Q: The target is a GntR family transcriptional regulator from an Acidobacteriota bacterium, possibly just one domain of it: MIRHEHRRGPEMAEMFTLRPAGGPIWKQIEETIRRVISSRQLRAGDPVPSVRQLARTLSVTPNTVERAYQRLIAAGVLISRRGRGTFVAEIADAANSSGREQMLQEAAMRFAAMASAVGAPLDEAVNELEAAYRRLDDVSSAAQ

The starting binder is a nanobody, numbered sequentially along its chain: EVQLVESGGGLVQAGGSLRLSCVASGITLRNNFLAWYRQPPGNERDWVATIWGSWTSYADSVKGRFTVSRDNAKNTLYLQMNSLEPEDTATYYCWDDFSRIWGQGTLVTVSS

A model of the two together, with the target as the first chain:
């Protein structure tokens, strides 16, 4: 009889850590997909899973996943292609998105409100944002 | 033409191990959303495991015993099955969510 050592810790499934108390589930799914794309674990042109399959895997309703996808499509992060499926948008597609400017504005307002709440002056907040961009570049290069 | 071909099934005693392979042709698997399903005799297909990028997820009945993985250089999806139980007896299928294609299946029989 051969004994197996337990060689598995937690899988990288932590990327989809959905918390019922952590805000709307569809928003958590949207934010997770944004992180997966920004960290370059998915590239432009890569397919994303069907609404049904992701909903099954995450144990959420298809309507919840569909809502997240619709917001990502409106923002130009994903693109729906005729006949089959949803894909990570190309840079040119994202740049032409009607929702891109609004998405940036909403994110900037949220960041500014949080920075103001902790008493961070503008130049400190800008420095933190620049550092975040550098971290995203490092993660993207490593994931390549 | 797009095809998925499963292999590695067979007869194994309880407590044994098998590794299933699913080789794709006509498509590149890359970061596709890929899954393993199984169909016990006389029953419907049940989800077993999913891989998407580096993310994996497992049905509760196989957690800790099964591991899904992918080798993009070989365009192949794997399922390592350890500590097999008679209840794992089924035809195992791979699924590519992008192309919406099933493989033909490979039979796993676990004897008590």
């Amino acid at each position: 009889m051969i004994r197996h050592e337990h060689r598995r810790g937690p899988e990288m499934a932590e990327m989809f850590t959905l918390r019922p108390a952590g805000g709307p589930i569809w928003k958590q799914i949207e934010e997770t997909i944004r992180r997966v794309i920004s960290s370059r674990q998915l590239r432009a042109g890569d397919p994303v899973p069907s609404v049904r399959q992701l909903a099954r895997t995450l144990s959420v309703t298809p309507n919840t996943v569909e809502r997240a996808y619709q917001r990502l499509i409106a923002a130009g992060v994903l693109i729906s292609r005729r006949g089959r499926g949803t894909f990570v948008a190309e840079i040119a597609d994202a740049a032409n998105s009607s929702g891109r400017e609004q998405m940036l504005q909403e994110a900037a307002m949220r960041f500014a409100a949080m920075a103001s709440a902790v008493g961070a002056p503008l130049d400190e907040a800008v420095n933190e944002l620049e550092a975040a961009y550098r971290r995203l570049d490092d993660v993207s290069s490593a994931a390549q | 033409e797009v095809q998925l071909v499963e292999s590695g099934g067979g007869l194994v005693q309880a407590g044994g191990s098998l590794r299933l392979s699913c080789v794709a042709s006509g498509i590149t698997l890359r970061n596709n959303f890929l899954a393993w399903y199984r169909q016990p005799p006389g029953n419907e297909r049940d989800w077993v495991a999913t891989i998407w990028g580096s993310w994996t997820s497992y049905a509760d009945s196989v957690k800790g015993r099964f591991t899904v993985s992918r080798d993009n250089a070989k365009n192949t999806l794997y399922l390592q099955m350890n500590s097999l139980e008679p209840e794992d007896t089924a035809t195992y299928y791979c699924w590519d969510d992008f192309s919406r294609i099933w493989g033909q299946g490979t039979l796993v029989t676990v004897s008590s």

A: All structures and changes in binding described here are computed, and no measurement confirms them.

Q: What does Asn31Arg/Trp55Ser do to the nanobody?

A: It is predicted to impair binding severely. In CDR1, Asn31 hydrogen-bonds to target Asp46 and the Gln41 backbone and rests against Leu42. In CDR2, Trp55 covers target Ala13, Met15, Phe16, Thr57 and Leu58. The mutant cannot be placed reliably. Serine probably leaves that largely hydrophobic patch bare, though either substitution could contribute.

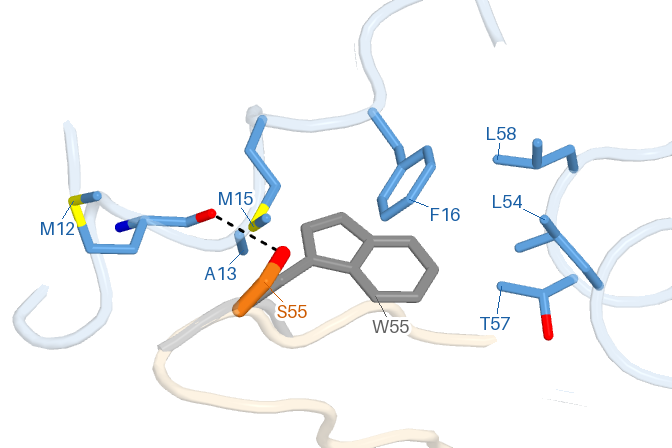
Trp55Ser near target Met15, Phe16, Thr57 and Leu58, with the old side chain gray, the new one orange and target residues blue. Dashes in these pictures mark polar contacts in a single prediction; only those that persist from model to model count as bonds in the text.

Q: How does Asn32Asp/Arg100Glu compare with the starting sequence?

A: It is a poorer predicted binder. CDR1 position 32 only grazes target Pro47 with either side chain, and CDR3 position 100 has no lasting partner before or after. The nanobody becomes more negative, but direct contacts do not explain the loss.

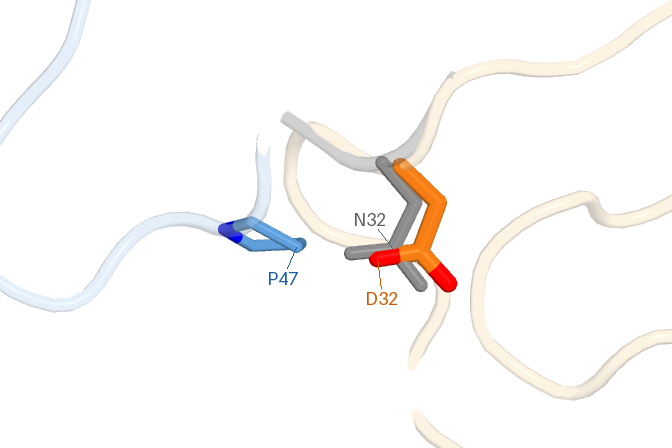
Asn32Asp beside target Pro47.

Q: And Ser54Phe/Arg100Tyr?

A: Predicted binding is greatly reduced. Ser54 in CDR2 hydrogen-bonds to target Gln41, which phenylalanine's side chain cannot do, while Arg100 has no regular contact to lose. With no dependable model of the mutant complex, the effect of the two rings is unclear.

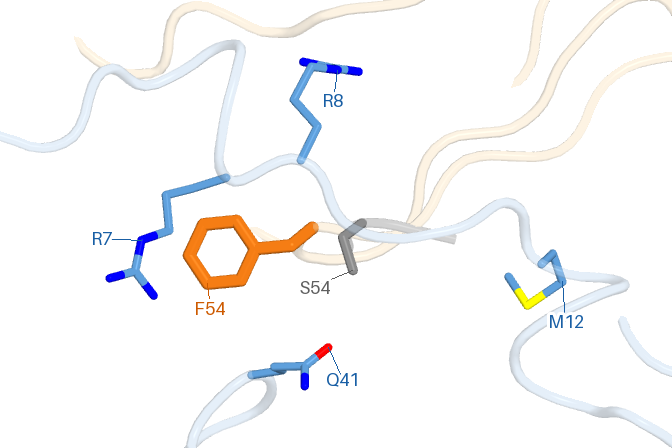
Ser54Phe with target Arg7, Arg8, Met12 and Gln41.

Q: What about Ser54Arg/Asp97Ser?

A: This is expected to be a much weaker binder. Besides replacing the serine that bonds to target Gln41, it removes CDR3's Asp97, which hydrogen-bonds to the side chain and backbone of target Ser50 and lies against Gln53. The mutant's position is uncertain, but a short, neutral serine plausibly cannot reproduce the carboxylate's bonds.

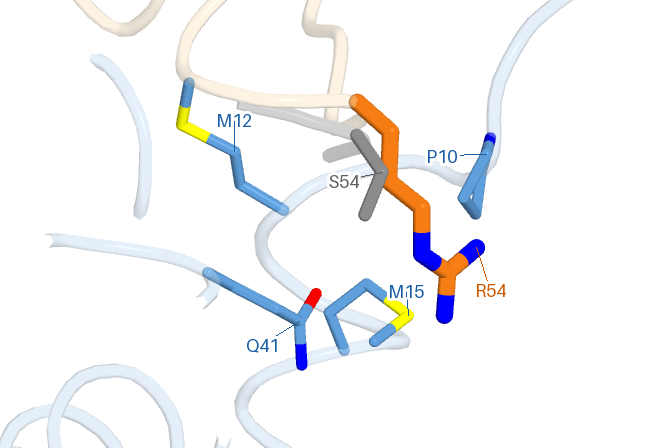
Ser54Arg with target Pro10, Met12, Met15 and Gln41.

Q: How does Phe33Trp/Tyr58Ile fare?

A: The pair is predicted to be strongly deleterious. Phe33 in CDR1 sits against target Pro49, Gln53 and Leu54, and Tyr58 in CDR2 touches target Glu11. No trustworthy binding mode emerges. Tryptophan may be too bulky for the phenylalanine's site, though its effect cannot be separated from the isoleucine's.

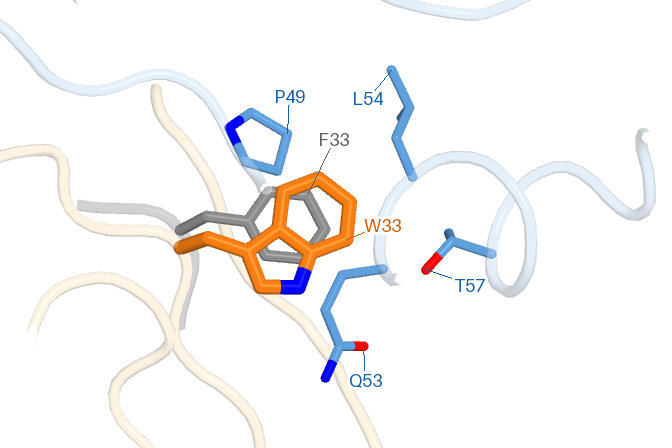
Ser-free view aside, Phe33Trp is shown with target Pro49, Gln53, Leu54 and Thr57.

Q: What happens with Trp55Phe/Ser57Thr in CDR2?

A: Predicted binding is reduced. The nanobody's Ser57 only brushes target Thr57, whereas Trp55 has a broad footprint around target Phe16. A smaller ring might cover that surface less well, but the mutant's placement is too uncertain to show it.

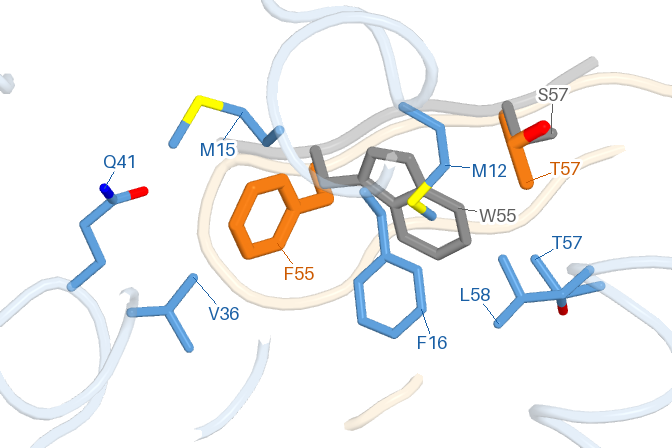
Trp55Phe/Ser57Thr with target Met15, Phe16, Thr57 and Leu58.

Q: And Asp97Ser/Phe98Ile in CDR3?

A: It is a far poorer predicted binder. The substitutions remove both the carboxylate that holds target Ser50 and the ring that lies on target Pro47 and Phe87. The mutant finds no convincing orientation, perhaps because neighboring polar and nonpolar anchors change together.

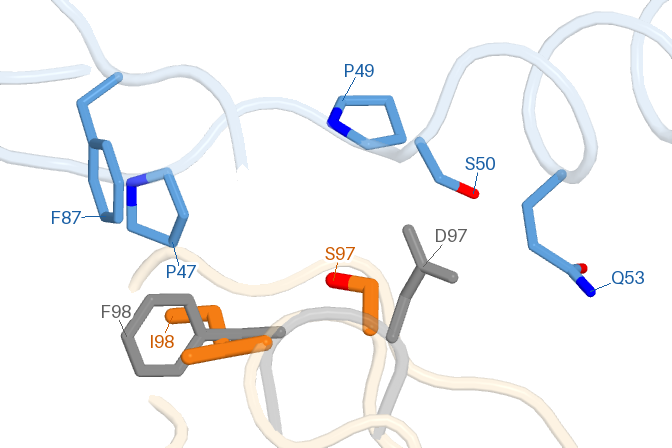
Asp97Ser/Phe98Ile laid onto the parent's pose, with target Pro47, Ser50, Gln53 and Phe87.

Q: What does Gly53Leu/Ser54Arg do?

A: It is predicted to improve binding greatly, and this mutant becomes the parent sequence. Gly53 in CDR2 has no stable contact, whereas leucine packs against target Leu42. The nanobody's Trp52 also trades target Val48 for Ile33. Arg54 gives up the hydrogen bond to target Gln41 without finding a steady partner, so that bond appears dispensable here. Added hydrophobic packing is the likely benefit, although neither substitution is seen alone.

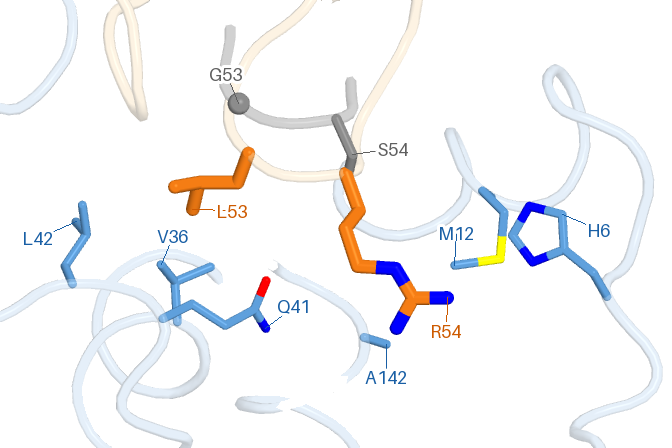
Gly53Leu/Ser54Arg with target Met12, Val36, Gln41 and Leu42.

Q: On that parent, what about Asn31Ser/Phe33Asn?

A: Predicted binding falls sharply. Ser31 touches target Asp46 but lacks asparagine's hydrogen bond to it. Asn33 keeps target Pro49 while losing Gln53 and Leu54. The nanobody shifts, and its Tyr37 and Thr50 lose their hydrogen bonds to target Gln53 and Thr57. Its Arg30 gains a salt bridge to target Asp46 but also approaches the like-charged Arg43. The ring at 33 may help seat the surrounding residues.

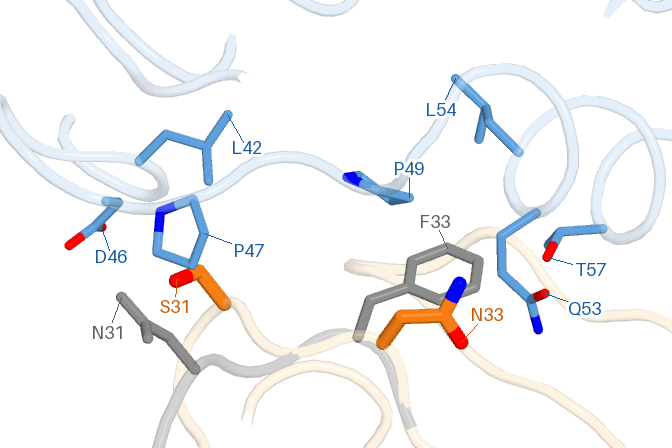
Asn31Ser/Phe33Asn with target Asp46, Pro49, Gln53 and Leu54.

Q: How does Phe33Asn/Thr56Tyr do?

A: It is expected to be a much weaker binder. Asn33 hydrogen-bonds to target Gln53 and Thr57, and Tyr56 in CDR2 packs on target Pro10, which threonine only skims. However, position 33 loses target Leu54, the pose moves, framework Tyr37 lets go of target Gln53 and Arg56, and Trp52 leaves target Phe16. Both Phe33Asn mutants suggest that a small polar group is a poor replacement for this ring.

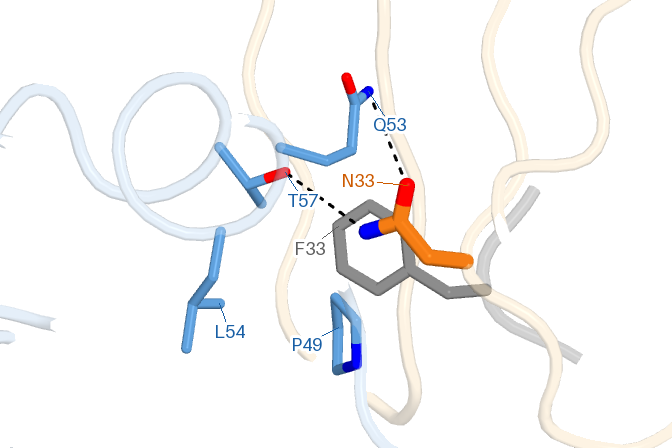
Phe33Asn with target Pro49, Gln53, Leu54 and Thr57.

Q: What is the effect of Trp55Phe/Trp95Asn?

A: It is predicted to impair binding. Phe55 keeps target Met15 and Phe16 and reaches Thr32, but loses Leu54, Thr57 and Leu58 on one helix. In CDR3, Asn95 hardly reaches the target Gln53 that tryptophan leans on. The nanobody shifts, its Trp52 loses target Phe16 and Ile33, and its Asp97 loses a hydrogen bond to target Ser50. The smaller side chains probably fill the interface less completely.

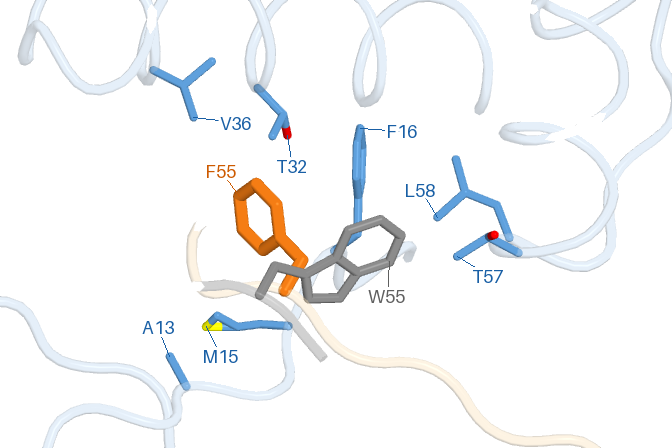
Trp55Phe with target Met15, Phe16, Thr32, Thr57 and Leu58.

Q: And Asn31Thr/Arg100Val?

A: This pair is predicted to be highly deleterious. Thr31 touches target Leu42 and Asp46 without asparagine's hydrogen bond to Asp46, and Val100 loses arginine's faint contact with target Gly83, Arg84 and Gly85. Elsewhere, the nanobody's Tyr37 and Trp47 leave target Arg56, its Thr50 stops bonding to target Thr57, and its Arg30 nears target Arg43. The loss may reflect these scattered changes together.

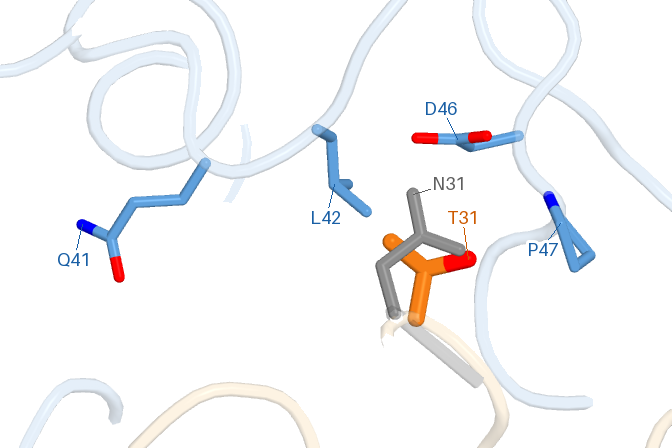
Asn31Thr with target Gln41, Leu42, Asp46 and Pro47.

Q: What does Leu53Val/Arg54His give?

A: A far poorer predicted binder. Valine loses leucine's packing on target Leu42 and only grazes Gln41, while His54 merely brushes target Pro10 and Gln41. The nanobody's Phe33 also loses target Leu54, and its Thr50 loses the bond to target Thr57. Valine is hydrophobic but seems too short, though histidine may share responsibility.

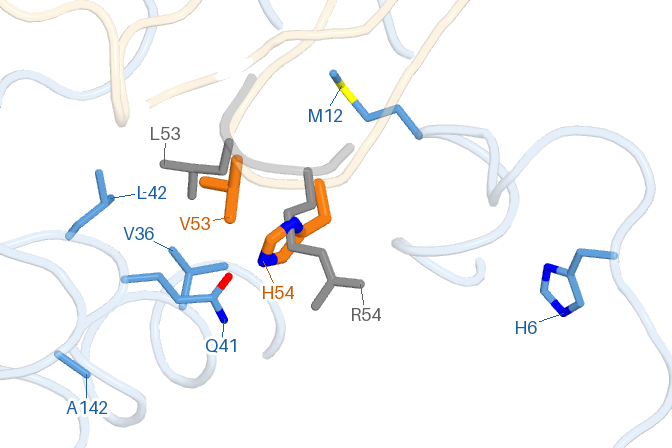
Leu53Val/Arg54His with target Met12, Val36, Gln41 and Leu42.

Q: How about Asn32Asp/Tyr58Met?

A: Predicted binding is improved, so both substitutions join the parent sequence. Neither position holds a steady target contact before or after, leaving the gain unexplained by the interface. Asn32Asp also appears in the earlier, weaker mutant with Arg100Glu, so it cannot be called favorable by itself.

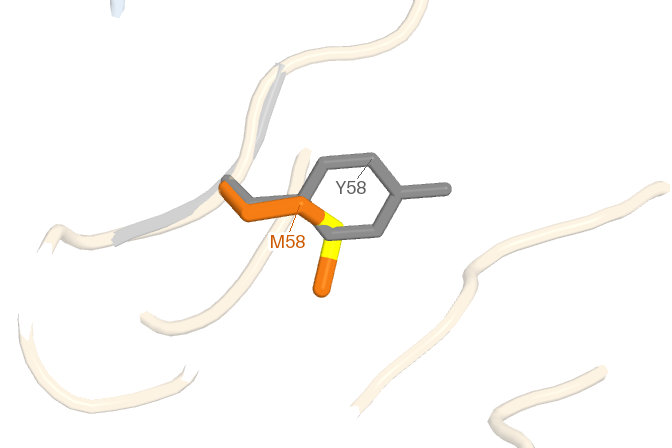
Tyr58Met, with no target residue close enough to be drawn.

Q: What does Leu53Asn/Arg100Glu do to this parent?

A: It is predicted to impair binding heavily. Asn53 still touches target Leu42 and adds a hydrogen bond to the Gln41 backbone, while Glu100 loses arginine's slight touch on target Ser50. The pose shifts: the nanobody's Asn31 gains a bond to target Asp46, but its Phe33 leaves target Leu54 and its Trp52 leaves target Ile33. The new bonds apparently do not repay the lost packing, and the charge reversal may also count.

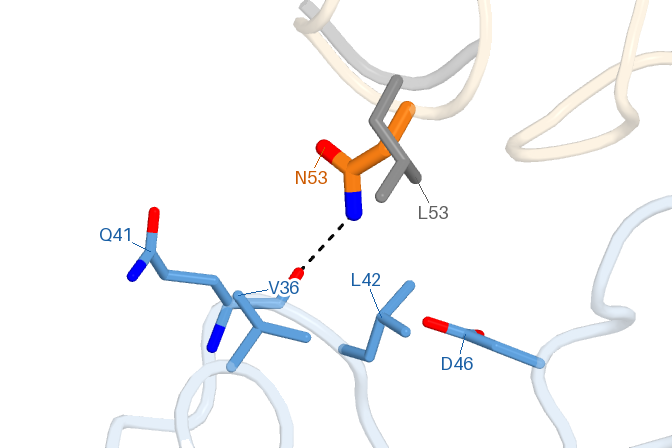
Leu53Asn with target Val36, Gln41, Leu42 and Asp46.

Q: And Asp97Ser/Phe98Asp?

A: This is expected to be a much weaker binder. In the parent, Asp97 bonds to target Ser50 and Phe98 lies on target Pro47 and Val48. The mutant yields no reliable complex. Moving the carboxylate along by one position probably fails to restore the bonds and brings charge to a nonpolar surface.

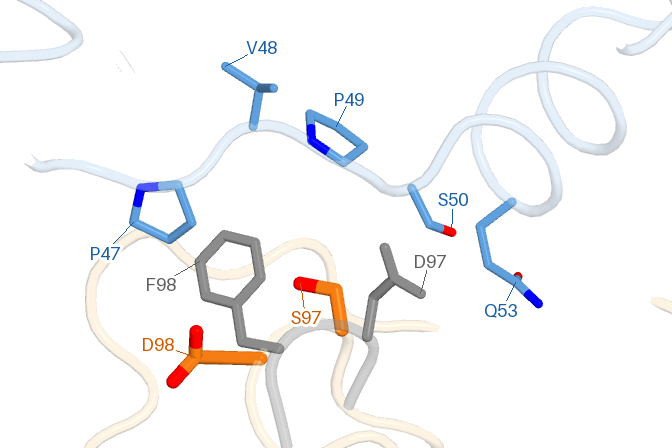
Asp97Ser/Phe98Asp laid onto the parent's pose, with target Pro47, Val48, Ser50 and Gln53.

Q: Which design is best overall?

A: The one carrying Asn32Asp/Gly53Leu/Ser54Arg/Tyr58Met. It is a far better predicted binder than the start, with a confidently modelled interface in which its Arg54 rests against target Met12.

Its sequence is: EVQLVESGGGLVQAGGSLRLSCVASGITLRNDFLAWYRQPPGNERDWVATIWLRWTSMADSVKGRFTVSRDNAKNTLYLQMNSLEPEDTATYYCWDDFSRIWGQGTLVTVSS

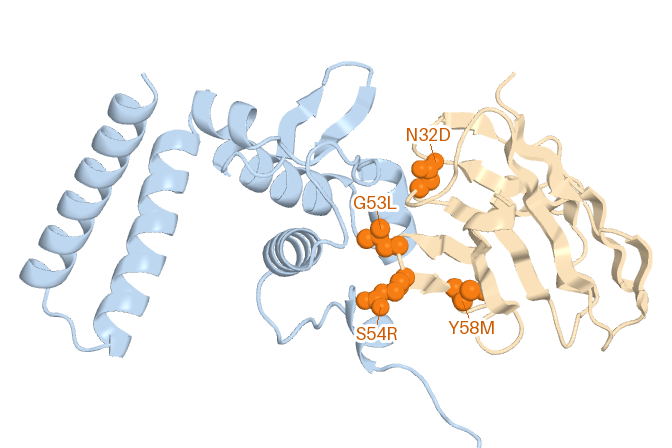
The whole final complex, with the target pale blue, the binder pale orange and side chains that differ from the start as orange spheres.

Q: What does this target want from a binder?

A: The predictions favor large hydrophobic side chains in CDR2: Trp52 against target Phe16, Ile33, Leu42 and Pro49, Leu53 on target Leu42, and Trp55 across target Met15, Phe16, Leu54, Thr57 and Leu58. They also favor phenylalanine at nanobody position 33, over target Pro49, Gln53 and Leu54. In CDR3, they favor Asp97 bonding to target Ser50, flanked by aromatic Trp95 on target Gln53 and Phe98 on target Pro47 and Val48. The nanobody's Tyr37 and Thr50 add hydrogen bonds to target Gln53 and Thr57.

The models argue against shrinking these hydrophobic residues, trading their packing for hydrogen bonds, enlarging Phe33, or replacing Asp97 with serine. Every mutant that replaces the nanobody's Asn31 or Arg100 is also a poorer predicted binder, although neither is a steady contact in the final design. Because all substitutions come in pairs, these preferences for individual positions remain inferences.